Engineer: The target is TonB, an energy transducer from Hymenobacter, possibly just one domain of it. The site spans several strands, a helix and nearby loops.

Target sequence: MPVYKDGGGEGLMRFIAANTRYPAGHHESGKVFISFVITETGKVTAVYLQRGLGKPFDEEAVRVVKLLGDFTPYVERGIPSKISYTVPVFFPPKRK

Starting minibinder, 83 residues: PPGPFGRRVAKFVSGLASEEEVAEFLRDEESGYFLPEDKAELKEIVNDLDETEDDDAEFFKNFLRLQDLFYKVRAGVRRRRAQ

Structure prediction before any mutation:
Amino acid sequence: MPVYKDGGGEGLMRFIAANTRYPAGHHESGKVFISFVITETGKVTAVYLQRGLGKPFDEEAVRVVKLLGDFTPYVERGIPSKISYTVPVFFPPKRK
Amino acid sequence: PPGPFGRRVAKFVSGLASEEEVAEFLRDEESGYFLPEDKAELKEIVNDLDETEDDDAEFFKNFLRLQDLFYKVRAGVRRRRAQ
Repeated sequence: MPVYKDGGGEGLMRFIAANTRYPAGHHESGKVFISFVITETGKVTAVYLQRGLGKPFDEEAVRVVKLLGDFTPYVERGIPSKISYTVPVFFPPKRK
Repeated sequence: PPGPFGRRVAKFVSGLASEEEVAEFLRDEESGYFLPEDKAELKEIVNDLDETEDDDAEFFKNFLRLQDLFYKVRAGVRRRRAQ
């Protein structure tokens, strides 16, 4: 399975939490699920909303996921392949 | 229509995949294409997700476990269907 190069799952969570902004004038809390493609070379592309909380949260979650650095590529039977990946983005973000 | 366990699975897998992909995944589980150990692991992860819904760090970790299992199982199902 692909691994986020900057610290794996924990690094991935830290990056998302550190870069997520809570939209001004709101009080909602929850999770926005953002999907993307990890390419054969580990690049993040094709970022889209899978399931959201509503417009300012969804847009912010997409923005943050577009900032992600590289993963190790998905390799099946010795061959790198594209794979879909999904992460939750939490609102409000918790940086600990 | 899925049963009580299928509804719990759908709750978390729907954050991972499109509605069509979730439906296919649940049909494959019901059709017997899942290995028993994969069903058992899925039950464990779904229970852990339920127990950690209010703990962002633990939920994130458990959601990645679910995602890894989801793709492992799909690859296995596709190989078995091709035989």

Analyst: All structures and binding outcomes here come from computation, not measurement. The binder meets the site mainly through helix 4. Each trial makes binder substitutions in the incumbent, the best design so far.

Engineer: Do L16K, A17K, F60L and Q67A leave affinity intact?

Analyst: No, predicted affinity drops. Binder Phe60 sits against target Leu12, Met13, Ile16, Val87, Pro88 and Phe90; the smaller leucine keeps only Met13 and Pro88. Alanine at 67 forfeits a hydrogen bond to target Thr86's backbone. Neither lysine makes steady contact, so the helix 4 losses probably matter most.

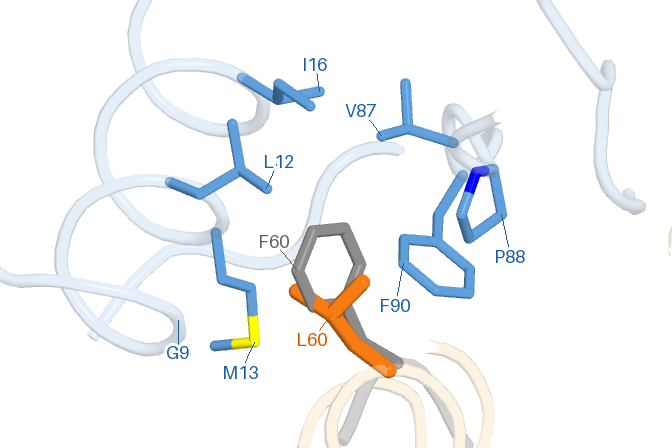
F60L beside target Leu12, Met13 and Pro88, with the old side chain gray, the new one orange and target residues blue. In every panel, a dashed line is a polar contact in that particular model; the text goes by what most predictions agree on, which may be fewer bonds.

Engineer: Up, down or flat: G15S, F59I, F63Q and D68S?

Analyst: Down, in the prediction. Binder Phe59 covers target Lys31, Phe33, Pro88 and Phe90, while isoleucine reaches only Phe90. Glutamine at 63 keeps target Phe33 but loses Thr86 and Pro88. Ser15's new contact with that Phe33 apparently cannot compensate.

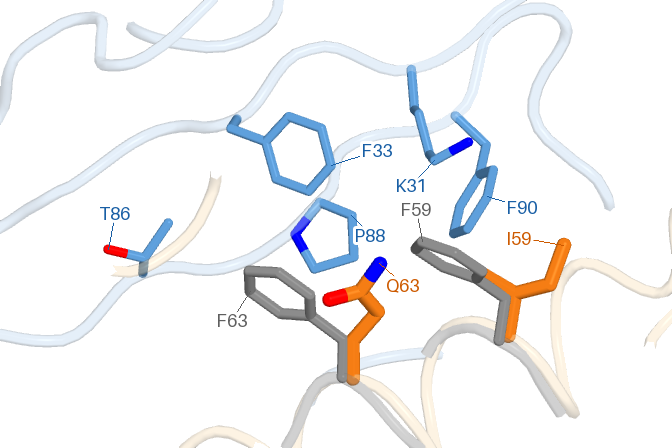
F59I and F63Q with target Phe33, Pro88 and Phe90.

Engineer: Are K11W and D68I a downgrade from the incumbent?

Analyst: Yes, a predicted downgrade. Binder Trp11, in helix 1, gains target Phe33 and Arg51, and Ile68 meets target Met1 as aspartate does. Binder Phe60 loses target Ile16, but the contacts offer no clear explanation.

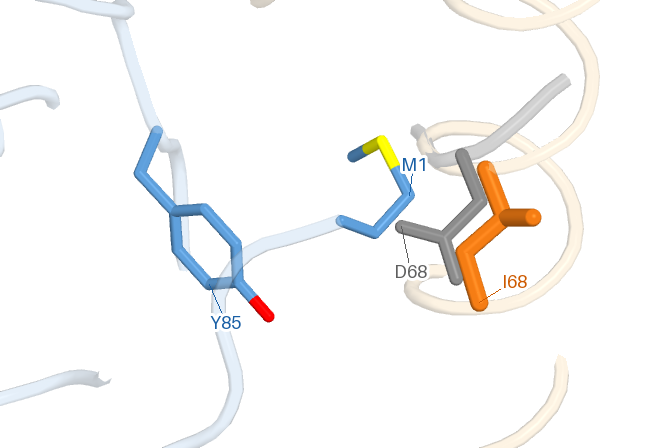
D68I with target Met1 and Tyr85.

Engineer: E53D, F59E, F63I and D68M: good idea or bad for binding?

Analyst: Neither; modelled binding holds steady, and the incumbent stays. Binder loop residue 53 loses its backbone hydrogen bond to target Lys31, but Glu59 forms a salt bridge with that lysine, perhaps offsetting the lost ring. Ile63 remains hydrophobic and keeps target Phe33 and Pro88.

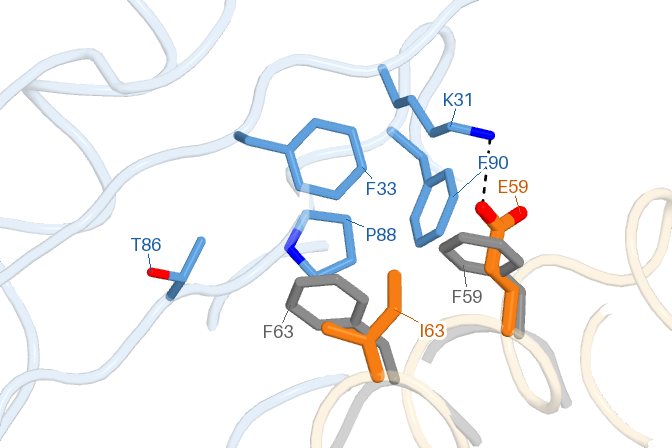
F59E and F63I with target Lys31, Phe33 and Pro88.

Engineer: Does affinity survive G15V, D56F, Q67Y and Y71F?

Analyst: It is predicted to fall. Val15 and Phe56 add packing, but binder position 56 gives up its salt bridge with target Lys94. Tyr67 hydrogen-bonds to target Ser84's backbone instead of Thr86's, while Phe71 lacks the hydroxyl for its former bond to Ser84. The polar losses may outweigh the packing.

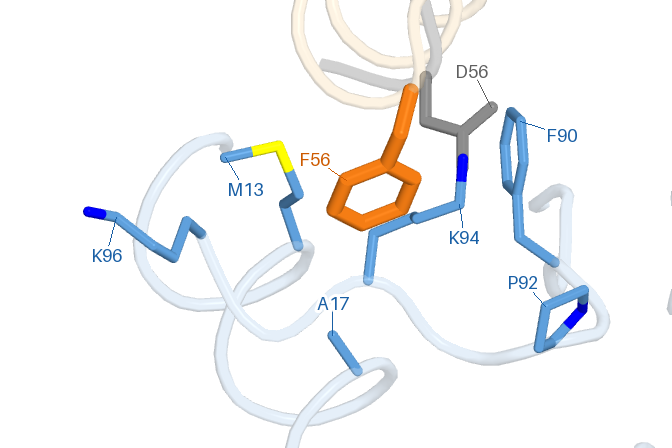
D56F with target Met13, Phe90 and Lys94.

Engineer: Which way does binding move with F12Y and E29L?

Analyst: Up, by computation, making this the incumbent. These binder positions, in helices 1 and 2, have no steady target contact before or after. An effect on the binder's own fold is possible, but the interface doesn't explain the gain.

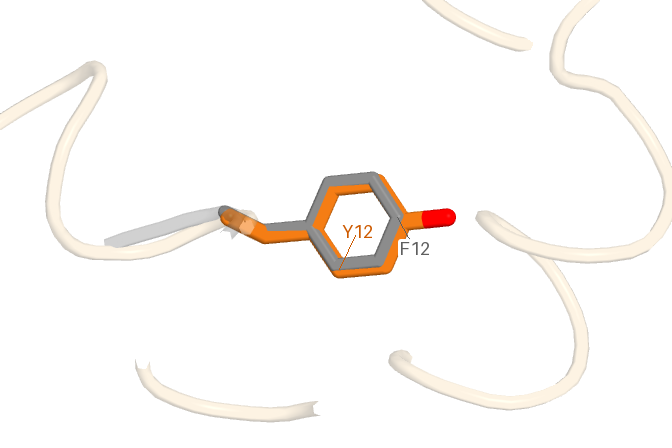
F12Y, with no target residue close enough to draw.

Engineer: Should L16E, E53P, L64M and A75I count as a downgrade?

Analyst: Yes, they model as one. Binder Leu16 rests on target Thr86, which glutamate only grazes. Met64 adds target Val87 to Tyr85, and Pro53's backbone bonds to target Lys31, yet binder Phe60 loses target Ile16. No single cause stands out.

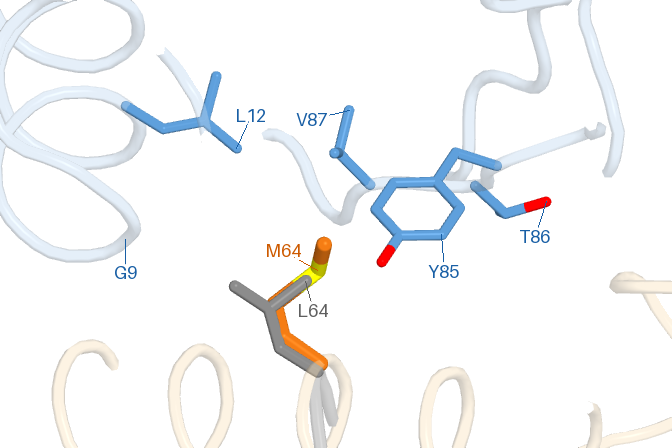
L64M with target Tyr85 and Val87.

Engineer: Are D56E and Y71R a good idea?

Analyst: Expected binding hardly changes, so neither is kept. Binder Glu56 trades the salt bridge with target Lys94 for a bond to its backbone. Arginine, long and able to donate hydrogen bonds, reproduces binder Tyr71's packing on target Met1 and Ile83 and its bond to Ser84's backbone.

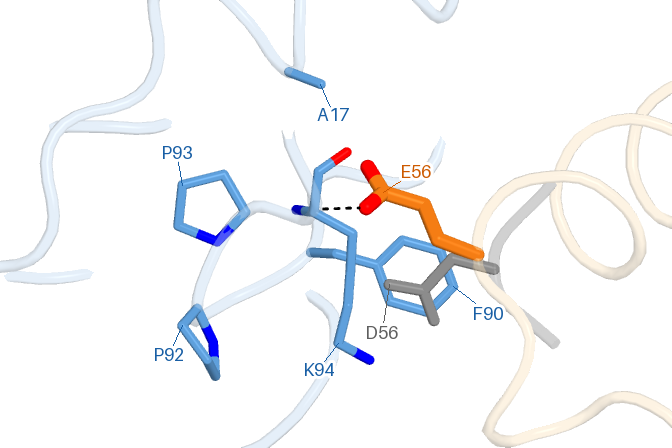
D56E with target Phe90 and Lys94.

Engineer: Is affinity preserved with E53M, F60Y, F63S and D68E?

Analyst: No, predicted affinity plunges. No reliable pose emerges, so new contacts are unknown. Plausibly, binder Tyr60 pushes a hydroxyl into the target's hydrophobic patch, while Ser63 is too small to cover target Phe33 and Pro88.

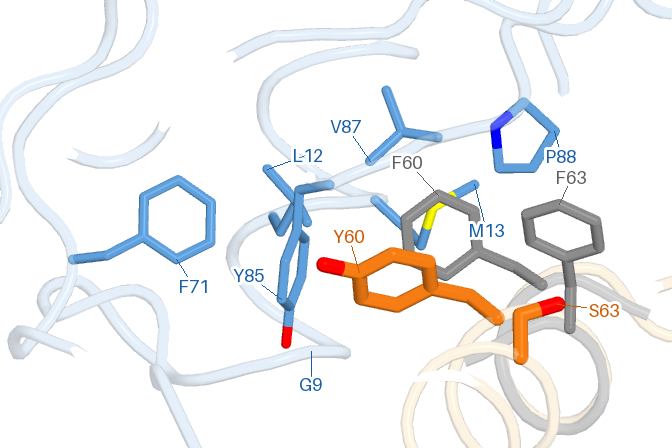
F60Y and F63S with target Leu12, Met13 and Pro88.

Engineer: Up, down or flat for F60L, L64F, Q67A and Y71I?

Analyst: Far down, as modelled. Binder Phe64 reaches target Gly9, Leu12 and Val87, but Leu60 loses Leu12, Ile16 and Val87. Ala67 and Ile71 cannot hydrogen-bond to the target strand at Thr86 and Ser84. Bulk nearby seems no replacement for those interactions.

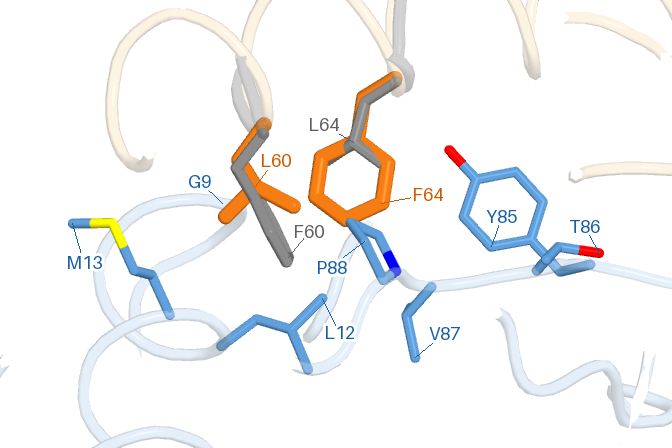
F60L and L64F with target Leu12, Tyr85 and Val87.

Engineer: Do G15S, F59H, F60W and R79K amount to a downgrade?

Analyst: Yes, a large predicted one, leaving no trustworthy pose. Tryptophan may be too big for binder Phe60's niche, and His59 is more polar than the ring lying on target Phe33 and Phe90. Their effects cannot be separated.

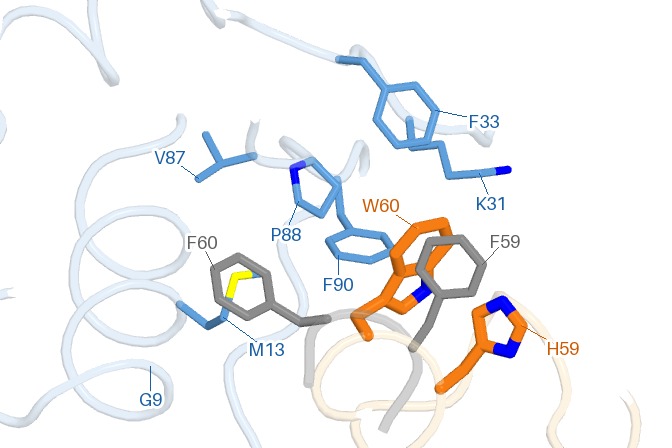
F60W and F59H with target Met13, Phe33 and Phe90.

Engineer: Good or bad idea: F63Y, L64A, Q67S and R79H?

Analyst: Bad; computed binding drops sharply. Binder Tyr63 keeps its contacts, Ser67 still bonds to target Thr86, and His79 removes a like-charge pairing with target Arg77. However, shortening binder residues 64 and 67 leaves target Tyr85 largely uncovered, a likely cost.

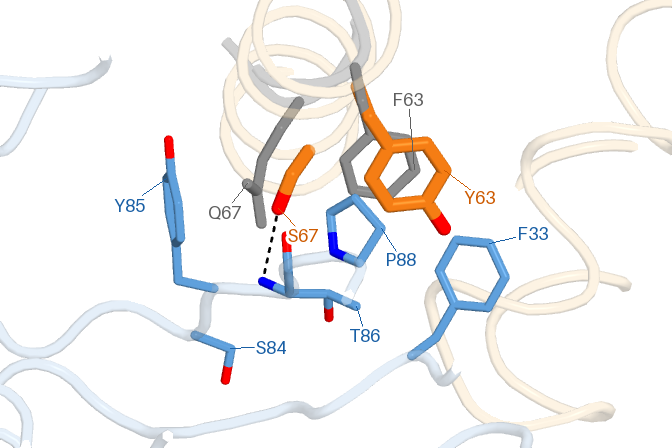
F63Y and Q67S with target Phe33, Tyr85 and Thr86.

Engineer: Do G15L, E19D, E37K and D68N leave affinity intact?

Analyst: Predicted affinity actually increases, and this becomes the incumbent. Binder Gly15 only skims the target, whereas leucine settles against target Phe33 and Arg51. Asn68 keeps target Met1, and binder positions 19 and 37 make no steady contact. Leu15 is a plausible contributor, though not isolated.

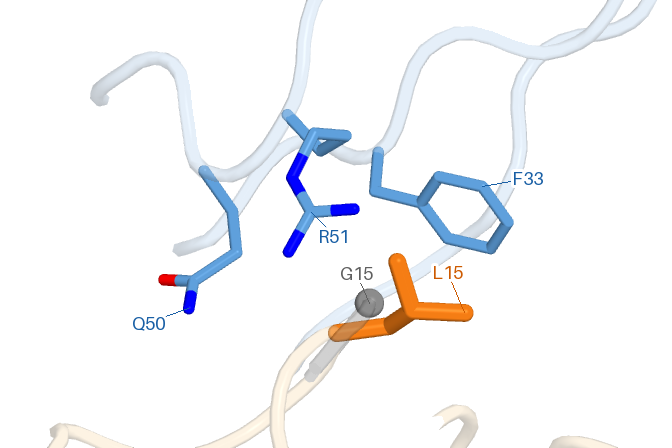
G15L with target Phe33, Gln50 and Arg51.

Engineer: How does binding respond to L15E, L16I, D56E and L64K?

Analyst: It goes steeply down in the prediction. Binder Glu15 gains a salt bridge with target Arg51, but Glu56 loses the one with target Lys94. Ile16 slips from target Thr86 and Lys64 from Tyr85. A charge probably suits that aromatic neighbor poorly.

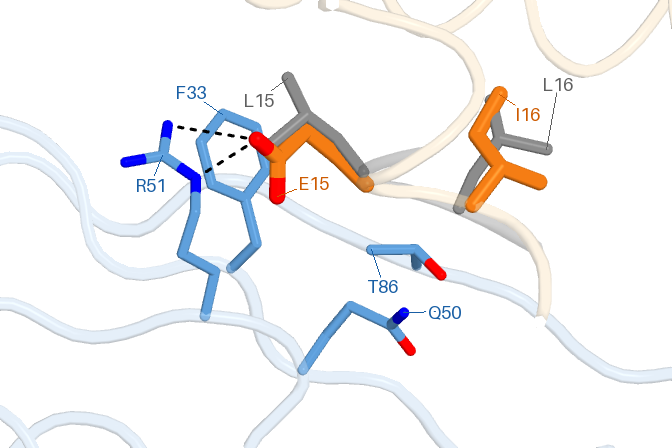
L15E and L16I with target Phe33, Arg51 and Thr86.

Engineer: Are D56E and L64N a step down?

Analyst: Yes, a modelled step down. Binder Glu56 again lacks the salt bridge, and Asn64 hydrogen-bonds to target Tyr85 instead of packing against it. Since D56E also appears in a level trial, L64N is the likelier cause.

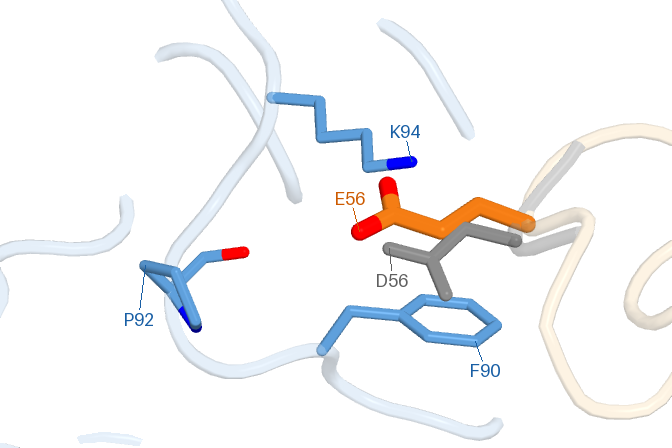
D56E with target Phe90, Pro92 and Lys94.

Engineer: A17V and F63Y: good or bad for binding?

Analyst: Bad; expected binding drops. Backbone hydrogen bonds from binder positions 14 and 17 to target Gln50 vanish, and Tyr63 loses target Pro88. Either the branched loop residue or the added hydroxyl could disturb the fit.

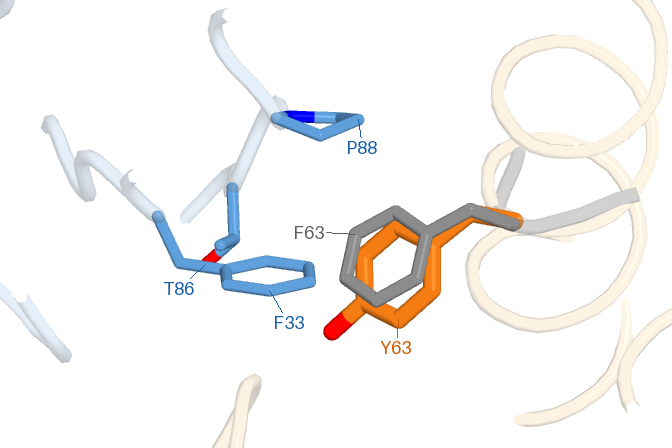
F63Y with target Phe33, Thr86 and Pro88.

Engineer: Which design is best overall?

Analyst: The one carrying F12Y, G15L, E19D, E29L, E37K and D68N. It is predicted to bind far better than the start, with a confidently modelled interface.

Final sequence: PPGPFGRRVAKYVSLLASDEEVAEFLRDLESGYFLPKDKAELKEIVNDLDETEDDDAEFFKNFLRLQNLFYKVRAGVRRRRAQ

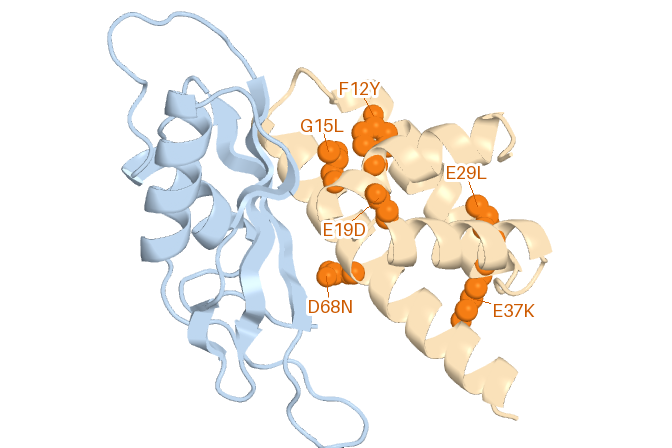
The final complex, with the target pale blue, the binder pale orange and side chains differing from the start as orange spheres.

Engineer: What does this target want from a binder?

Analyst: The predictions favor a hydrophobic helix 4 face edged with polar contacts, although grouped substitutions make each position's role an inference. They favor binder Phe60 in the patch around target Leu12, Met13 and Phe90, Phe63 over target Phe33 and Pro88, and Leu64 on target Tyr85. Binder Gln67 and Tyr71 hydrogen-bond to the target strand's backbone, Asp56 pairs with target Lys94, and Leu15 and Leu16 extend the packing from helix 1.

Glu59 with Ile63, and Glu56 with Arg71, appear tolerated within their trials. The predictions disfavor every tested replacement of binder Phe60, Leu64 or Gln67, hydroxyl or amide side chains at 63, and extra packing gained at the expense of established contacts.